Researcher: Which surface does the binder cover? The target is the putative toxin component of a toxin-antitoxin system from Butyrivibrio crossotus, possibly just one domain, and the binder is a helical miniprotein.

Target: MTPEEIIDLAKDFRQCYNTNDAIEVANSIGINVIMRKQNTDDFKAHIVKFDKYTPFICVNENFSPVSRNVLCAHELGHAILHEDTVYNQFDTSTDMIKQKQEYEANLFAVAFLCDEDEFNMPFSQMNNYVLKRILDENIYV

Starting binder: SEEEKQMLLSLVAQIGYDIIQAFKGEINLEQMAESVREVLSEVPGNLKEQFKKYFDEYINELKEKHPGNKKLMKILKIVEEVVEEWEKQ

The predicted pose of the binder on its target:
Amino acid sequence: MTPEEIIDLAKDFRQCYNTNDAIEVANSIGINVIMRKQNTDDFKAHIVKFDKYTPFICVNENFSPVSRNVLCAHELGHAILHEDTVYNQFDTSTDMIKQKQEYEANLFAVAFLCDEDEFNMPFSQMNNYVLKRILDENIYV
Amino acid sequence: SEEEKQMLLSLVAQIGYDIIQAFKGEINLEQMAESVREVLSEVPGNLKEQFKKYFDEYINELKEKHPGNKKLMKILKIVEEVVEEWEKQ
């Protein structure tokens, strides 16, 4: 999937459900979101998938509501873009494959949560460092 | 019922979450075991057998998909021991 295709897909989800609430969208497409209270230094969010059943996104409830949405949007990106490789959470695959998937999930999350005209740069020209910085500025307790 | 099934799968997913955290080093094995016990305490007594079925399905899926992953196998063994201990209660 090209960066432009990922951006268009994220905007389509936002428009289709008329929201940038990733928790709401996840539940609407059959991905259950559950909250766990944990130390915010150790954990943010993960997706858990079953072969036969719908996946679950687990989010650390001790983050702010804004931050929980950002964390969920990132996991939602993995759920939509990386369906076959989400189950490789335990693989020792190359760092290149993991970096590409993290870039794609971050791109999806930024395009889903934000308007492109908020920035001096098109989303398609943002590298993963820029994307992570945008997301991480909204991750707090 | 479908509501009961989803509730039980949610509890299995929370154990899966603990497994992922332990594998990534976000929690240690003692913290993982403690968290798993807390999840198990939420299983209704009359649904223990049905929970165990979903739990075993999930664990077996992980073993089938990652058969050579020794770190994961160690984690799964500890989780299985905690669940077996709980099951005897």
């Amino acid at each position: 999937m090209t960066p432009e295709e990922i951006i268009d897909l994220a905007k389509d989800f936002r428009q289709c459900y008329n929201t940038n609430d990733a928790i709401e969208v996840a539940n609407s497409i059959g991905i259950n979101v559950i909250m766990r209270k944990q130390n915010t230094d150790d954990f943010k969010a993960h997706i858990v998938k079953f072969d036969k059943y719908t996946p679950f996104i687990c989010v650390n409830e001790n983050f702010s509501p804004v931050s929980r949405n950002v964390l969920c949007a990132h996991e939602l990106g993995h759920a939509i873009l990386h369906e076959d490789t989400v189950y490789n959470q335990f693989d020792t695959s190359t760092d290149m494959i993991k970096q590409k998937q993290e870039y794609e999930a971050n791109l999806f999350a930024v395009a889903f949560l934000c308007d492109e005209d908020e920035f001096n740069m098109p989303f398609s020209q943002m590298n993963n460092y820029v994307l992570k910085r945008i997301l991480d500025e909204n991750i707090y307790v | 019922s479908e509501e009961e099934k989803q509730m039980l799968l949610s509890l299995v997913a929370q154990i899966g979450y603990d497994i992922i955290q332990a594998f990534k080093g976000e929690i240690n094995l003692e913290q993982m075991a403690e968290s798993v016990r807390e999840v198990l305490s939420e299983v209704p007594g009359n649904l223990k057998e049905q929970f165990k079925k979903y739990f075993d399905e999930y664990i077996n899926e992980l073993k089938e998909k990652h058969p050579g992953n020794k770190k994961l196998m160690k984690i799964l063994k500890i989780v299985e021991e905690v669940v077996e201990e709980w099951e005897k209660q």

Modeller: It covers strands and neighbouring loops. The target offers nonpolar side chains at Val48, Phe50, Phe56 and Phe90, among polar ones such as Arg36, Gln38, His46 and Asp51. All structures and effects here are computed, not measured, and come from comparing how predicted interfaces score. Each variant is built on the incumbent, the best design so far.

Researcher: What happens with threonine in place of both Glu26 and Ile27, tyrosine in place of Glu57 and arginine in place of Lys65 in the binder?

Modeller: That scores far below the incumbent. It removes Glu26's hydrogen bond to target His46 and Glu57's salt bridge to target Lys52, but no reliable complex emerges, so the cause is unclear.

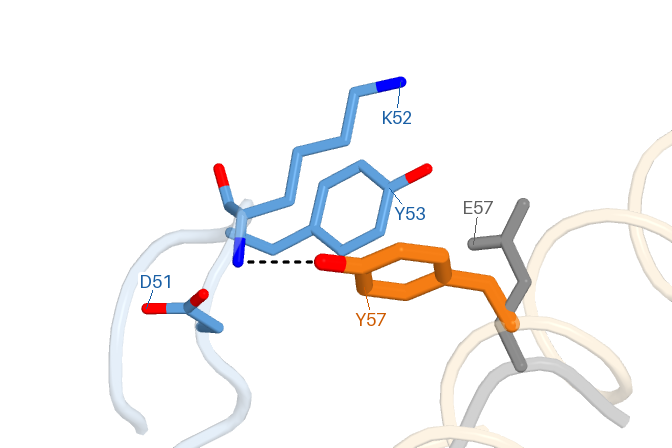
Tyrosine in place of Glu57 near target Asp51, Lys52 and Tyr53, with the old side chain gray, the new one orange and target residues blue. Each close-up shows one of several predicted models, with close polar atoms joined by dashes; the text goes by what most predictions agree on, which may be fewer bonds.

Researcher: And valine in place of Ala13, tyrosine in place of Gln14, glutamine in place of Phe23 and arginine in place of Asn69?

Modeller: These are expected to hurt badly, and the binder's placement becomes uncertain. Ala13 nestles against target Val48, Phe50 and Phe56, where a branched side chain may not fit, though the other replacements could be responsible.

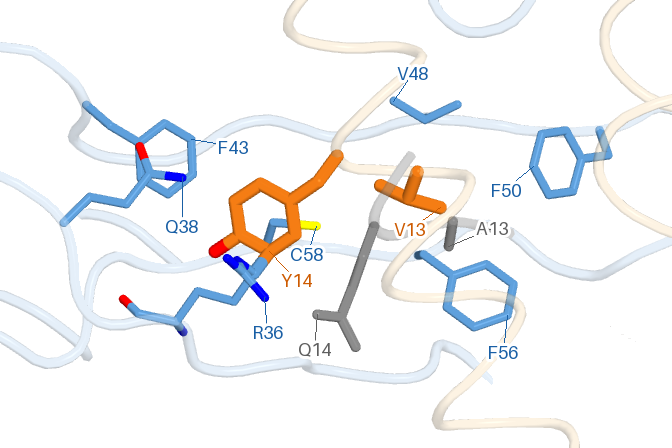
Valine in place of Ala13 and tyrosine in place of Gln14, with target Arg36, Val48, Phe50 and Phe56.

Researcher: What about valine in place of Ile20, tyrosine in place of Phe23, proline in place of Glu57 and methionine in place of Leu72?

Modeller: The variant scores far lower, with no dependable binding mode. Ile20, Phe23 and Leu72 all touch target Phe90, so that cluster may suffer. Proline could also disrupt the binder's third helix.

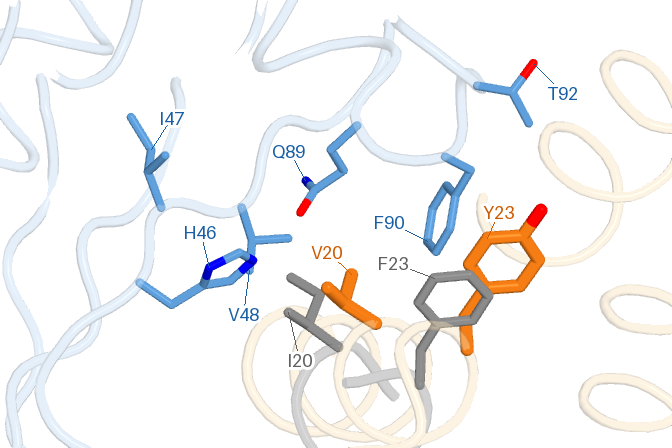
Valine in place of Ile20 and tyrosine in place of Phe23, near target His46, Gln89 and Phe90.

Researcher: Suppose we have leucine in place of both Gln6 and Tyr54, tyrosine in place of Phe23 and aspartate in place of Asn69?

Modeller: This scores below the incumbent. Tyr23 still rests on target Phe90, and Leu6 trades a hydrogen bond with target Asn32 for contact with target Phe56. However, Leu54 only grazes target Tyr53, and Asp69 loses the hydrogen bond to Phe90's backbone. Those losses may outweigh the new packing.

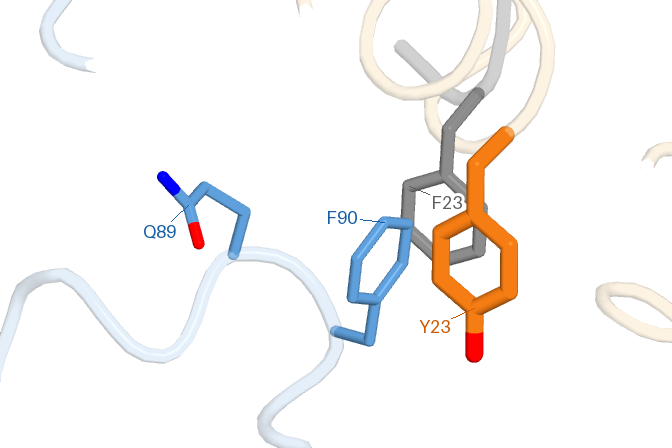
Tyrosine in place of Phe23, beside target Gln89 and Phe90.

Researcher: How about tyrosine in place of Leu9, asparagine in place of Ser10, histidine in place of Gln21 and tryptophan in place of Lys65?

Modeller: They are expected to hurt greatly, leaving no trustworthy pose. Leu9 and Ser10 lie against target Phe56, where larger groups might crowd, and tryptophan cannot reproduce Lys65's salt bridge to target Asp51.

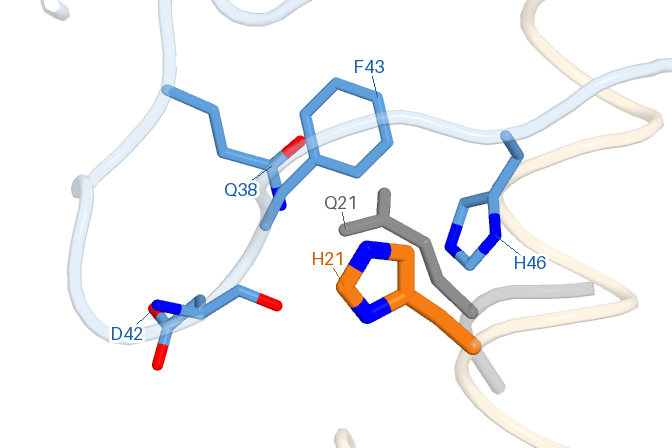
Histidine in place of Gln21, near target Gln38, Phe43 and His46.

Researcher: Take aspartate in place of both Gly16 and Glu61, leucine in place of Phe23 and asparagine in place of Glu57.

Modeller: That scores well below the incumbent. Asp16 hydrogen-bonds to target His46 and Tyr87, but the binder shifts and Ala13 leaves target Phe50. Neutral Asn57 loses the salt bridge to target Lys52. Asp61 stays near the like charge of target Asp51 without glutamate's backbone hydrogen bond, probably a poor trade.

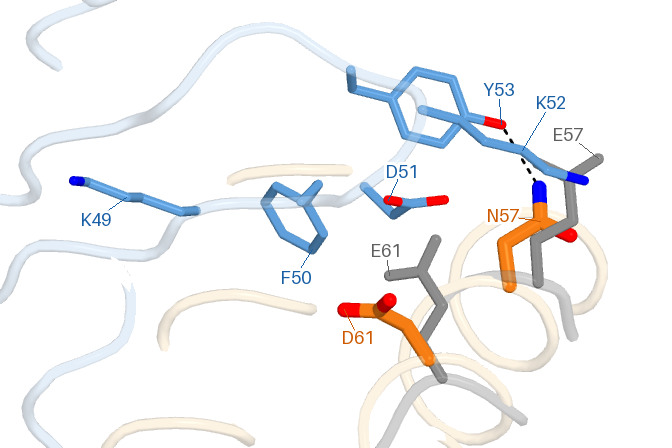
Aspartate in place of Glu61 and asparagine in place of Glu57, with target Asp51, Lys52 and Tyr53.

Researcher: What of phenylalanine in place of both Leu9 and Ile27, tyrosine in place of Glu26 and valine in place of Leu62?

Modeller: The set is expected to hurt considerably. Phe9 adds contact with target Phe50, yet Ala13 loses that partner and Gln14 comes away from target Arg36. Tyr26 gives up the hydrogen bond to target His46. Extra bulk may be displacing the first helix.

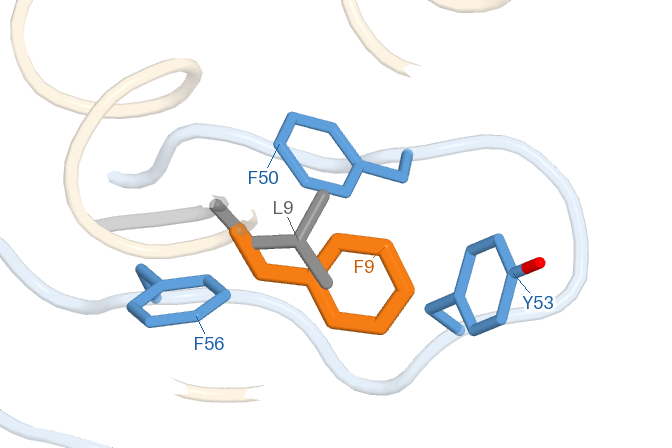
Phenylalanine in place of Leu9, among target Phe50, Tyr53 and Phe56.

Researcher: And isoleucine in place of Phe23, valine in place of Lys24, leucine in place of Ile27 and alanine in place of Glu57?

Modeller: Far below the incumbent is where this scores, with no credible docking. The ring against target Phe90 and the charge facing target Lys52 both disappear, but their effects cannot be separated.

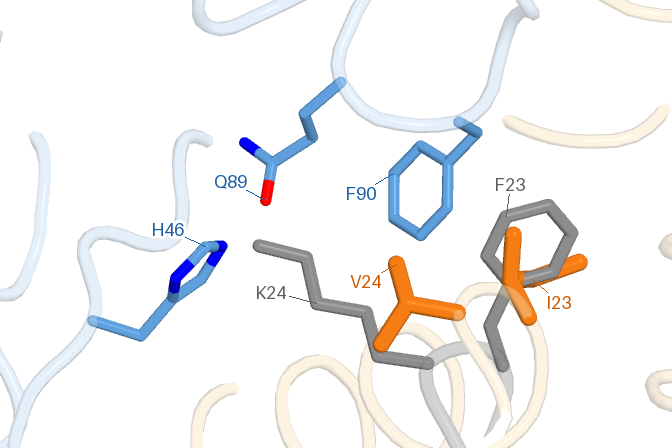
Isoleucine in place of Phe23 and valine in place of Lys24, near target His46, Gln89 and Phe90.

Researcher: Consider tryptophan in place of Leu9, serine in place of Gly16, glutamine in place of Glu57 and glutamate in place of Leu72.

Modeller: They are expected to hurt a great deal. The binder moves, with Trp9 reaching target Phe50 but leaving target Tyr53. Ser16 gains a hydrogen bond to target His46, while Gln57 loses its salt bridge and Glu72 abandons target Phe90. A charge probably suits that ring less than leucine does.

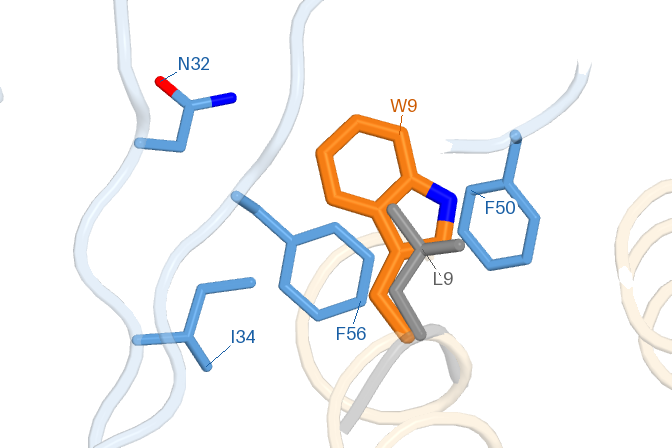
Tryptophan in place of Leu9 near target Phe50 and Phe56, with the old binder superimposed on the new pose.

Researcher: What follows from tyrosine in place of both Lys5 and Gln14, isoleucine in place of Gln21 and glutamate in place of Phe23?

Modeller: The result scores far lower, even though Tyr14 spreads onto target Met35 and Cys58. Ile21 loses its hold on target Gln38 and Phe43, and Glu26 its bond to target His46. Glu23 puts a charge against target Phe90, which may be costly.

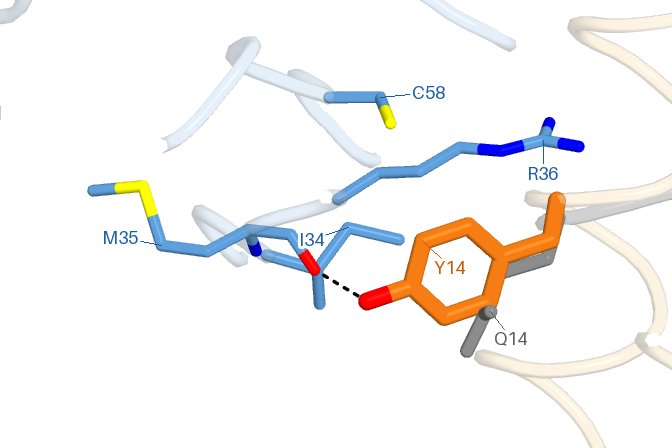
Tyrosine in place of Gln14, with target Ile34, Met35, Arg36 and Cys58.

Researcher: What does phenylalanine in place of Lys24 do alone?

Modeller: It scores level with the incumbent and is not kept. Lysine lies against target His46, whereas the ring merely brushes target Gln89 and Lys98. Lysine's contact therefore looks dispensable.

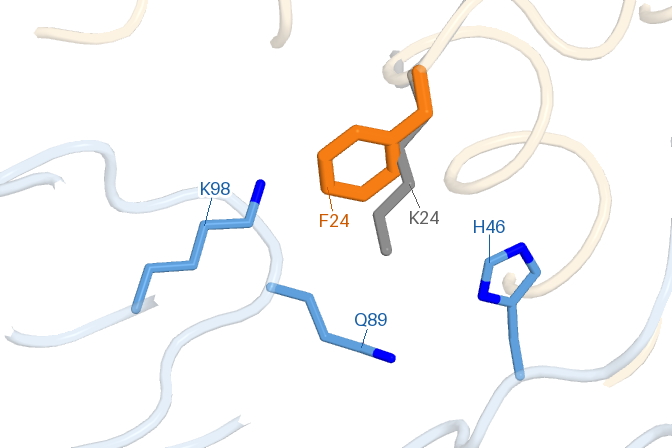
Phenylalanine in place of Lys24, with target His46, Gln89 and Lys98.

Researcher: Then methionine in place of Leu9, lysine in place of Ala13, serine in place of Tyr17 and glutamate in place of Lys24?

Modeller: This is expected to hurt severely, and no convincing complex forms. Serine removes a ring touching target Arg36, Phe43, His46 and Cys58. Lysine brings a long, charged chain into Ala13's nonpolar site, a plausible but unproven cause.

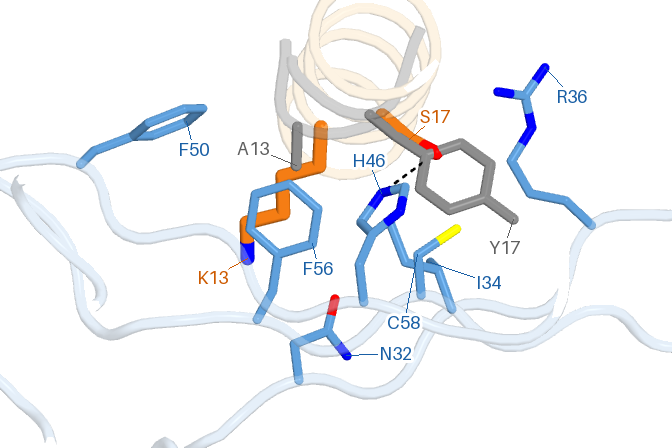
Serine in place of Tyr17 and lysine in place of Ala13, near target Arg36, His46, Phe50 and Phe56.

Researcher: How does the binder fare with isoleucine in place of Ser10, asparagine in place of Glu26, glutamine in place of Ser35 and valine in place of Glu61?

Modeller: It scores much lower. Ile10 adds contact with target Ile34, but Leu9 leaves target Phe56 and Ala13 leaves target Val48. Hydrogen bonds to target His46, Arg36 and the Asp51 backbone also go, though Gln35 gains one to target Gln38. Removing the like charge near Asp51 does not rescue this combination.

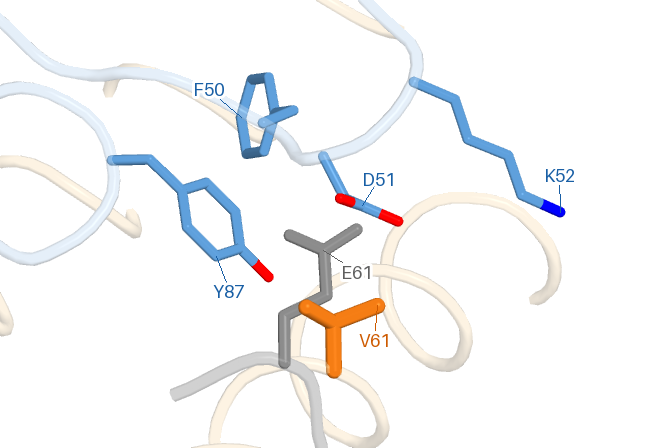
Valine in place of Glu61, near target Phe50, Asp51 and Tyr87.

Researcher: And alanine in place of Gln21?

Modeller: This is expected to help, and it becomes the incumbent. Alanine forfeits the hydrogen bond to target Gln38 but stays against target Phe43. Binder Ile27 now reaches Phe43 too, and binder Tyr17 bonds to the backbone of target Lys44. A small side chain that favors helices may let this target loop settle closer.

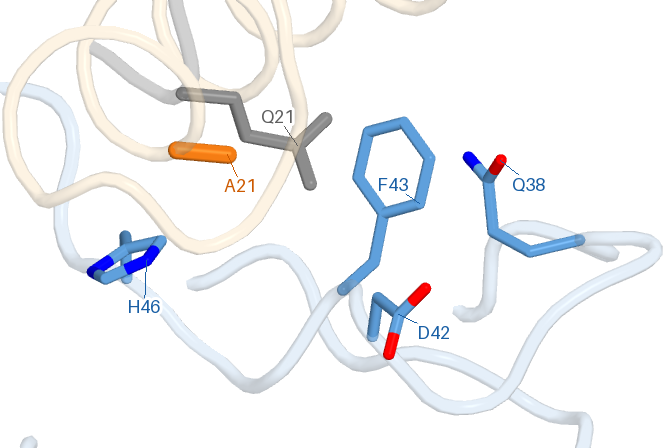
Alanine in place of Gln21, with target Gln38, Phe43 and His46.

Researcher: From there, what about glycine in place of Ser1, histidine in place of Tyr17, proline in place of Ala21 and phenylalanine in place of Tyr54?

Modeller: That scores far below the new incumbent. His17 keeps much of tyrosine's packing, and Phe54 stays on target Tyr53. Pro21 moves from target Phe43 to His46, with which binder Lys24 and Glu26 lose contact. Proline may distort the end of the first helix.

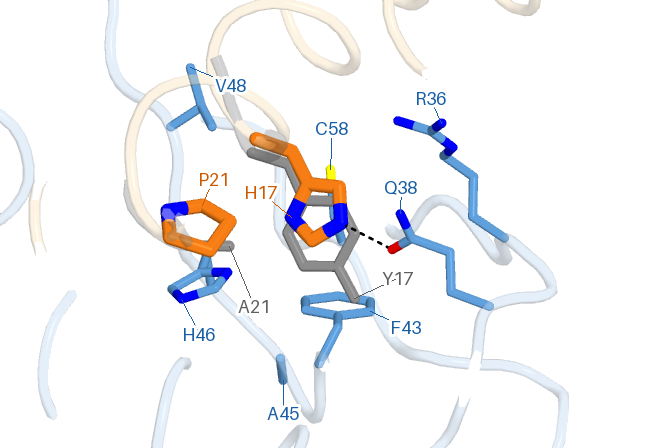
Histidine in place of Tyr17 and proline in place of Ala21, near target Arg36, Phe43 and His46.

Researcher: Or alanine in place of both Gly16 and Glu61, glutamate in place of Ala21 and aspartate in place of Glu57?

Modeller: Together they are expected to hurt heavily. Asp57 preserves the polar links to target Lys52 and Tyr53. However, Glu21 loses target Phe43, Ala61 drops the bond to target Asp51's backbone, and Ala13 leaves target Val48. The combined losses may explain the fall.

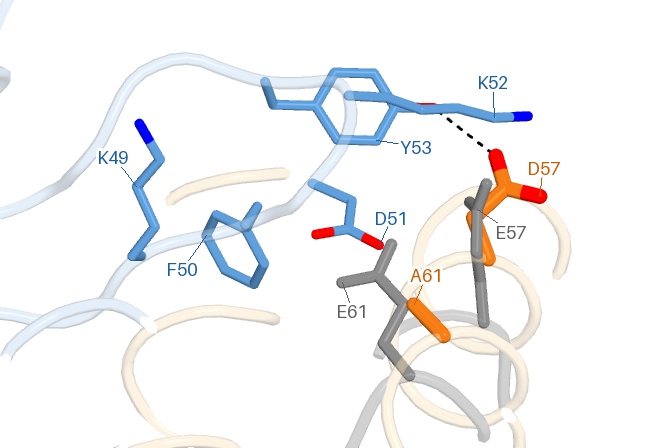
Aspartate in place of Glu57 and alanine in place of Glu61, with target Asp51, Lys52 and Tyr53.

Researcher: What about glycine in place of Tyr17, phenylalanine in place of Lys24, methionine in place of Ile27 and threonine in place of Val82?

Modeller: This variant scores above the incumbent and replaces it, with all four changes kept. Gly17 sheds tyrosine's extensive contacts, but Phe24 now lies against target Lys98, and Met27 touches target Asp42 as well as Phe43. Binder Asp18 and Ser35 gain hydrogen bonds to target Gln38, while Thr82 makes no lasting contact. Removing the tyrosine ring may allow a closer fit, though no single replacement can take the credit.

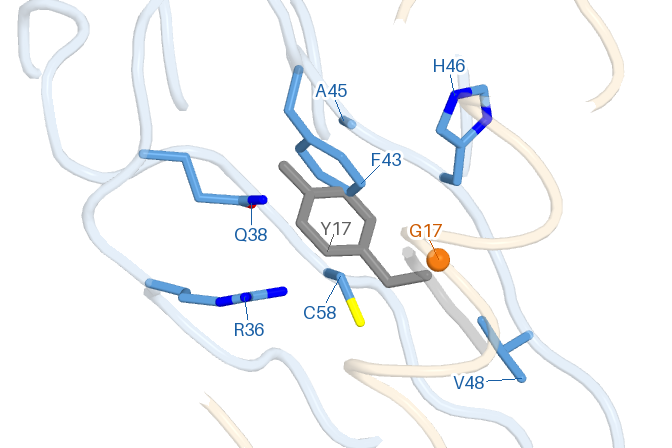
Glycine in place of Tyr17, with target Arg36, Gln38, Phe43 and His46.

Researcher: And threonine in place of Ser35?

Modeller: It scores about the same, so serine stays. The backbone hydrogen bond to target Arg36 survives, while the side-chain bonds to target Arg36 and Gln38 vanish, suggesting that they add little.

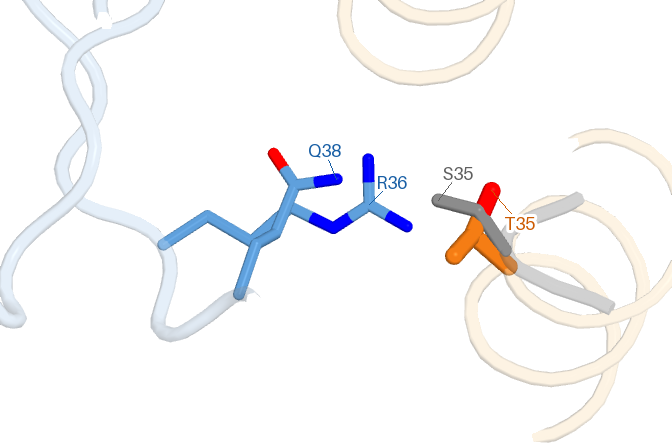
Threonine in place of Ser35, beside target Arg36 and Gln38.

Researcher: What about methionine in place of both Leu9 and Ser35, aspartate in place of Ser10 and phenylalanine in place of Tyr58?

Modeller: These are expected to hurt substantially. Met35 retains the backbone bond to target Arg36, but Met9 and Asp10 leave target Phe56, and Phe58 and Ala13 leave target Val48. Aspartate facing a nonpolar patch may contribute.

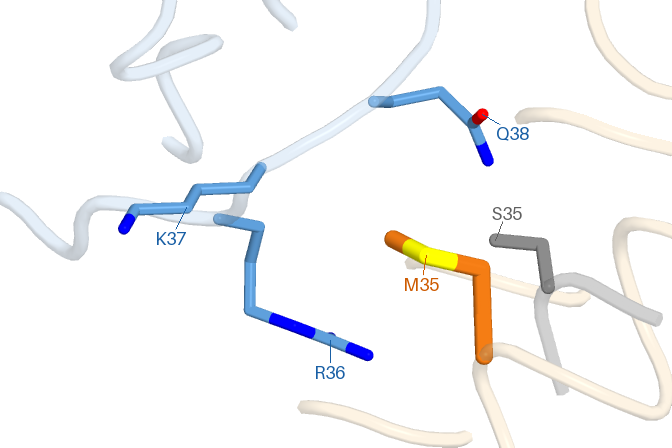
Methionine in place of Ser35, near target Arg36, Lys37 and Gln38.

Researcher: Which design comes out best overall?

Modeller: The one carrying Gly17, Ala21, Phe24, Met27 and Thr82. It scores far above the start, with a confidently predicted interface.

Final binder: SEEEKQMLLSLVAQIGGDIIAAFFGEMNLEQMAESVREVLSEVPGNLKEQFKKYFDEYINELKEKHPGNKKLMKILKIVEETVEEWEKQ

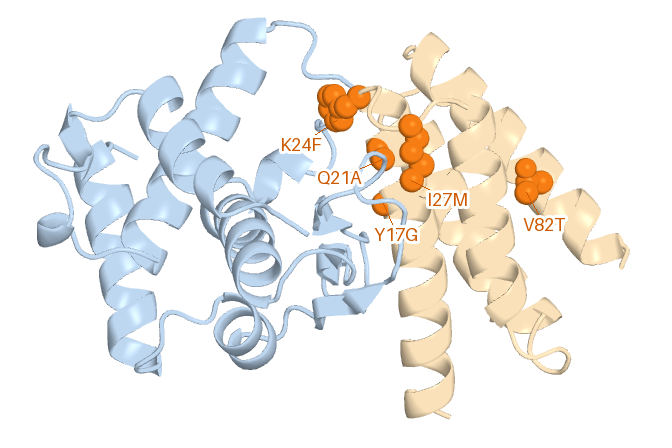
The final complex, with the target pale blue, the binder pale orange and side chains that differ from the start as orange spheres.

Researcher: So what does this target want from a binder?

Modeller: The predictions favor two well-fitted nonpolar patches. Binder Leu9, Val12, Tyr58 and the small Ser10 and Ala13 cover the area around target Val48, Phe50 and Phe56. Binder Ile19, Ile20, Phe23, Leu62 and Leu72 surround target Phe90. Near target Phe43, they favor alanine at binder position 21, the only gain traced to a single replacement, with glycine at 17 and methionine at 27 supported as part of a set.

Around these patches, the best design pairs binder Asp18 with target Arg36, Glu26 with target His46 and Glu57 with target Lys52, while binder Glu61, His66 and Asn69 hydrogen-bond to the target's backbone. Binder positions 24 and 35 tolerate some change.

The predictions discourage extra bulk at binder positions 9, 10 and 13, charges against the nonpolar patches, proline within helices and loss of the acid at 57, although these warnings all come from combined replacements. They favor a close fit over simply adding contacts.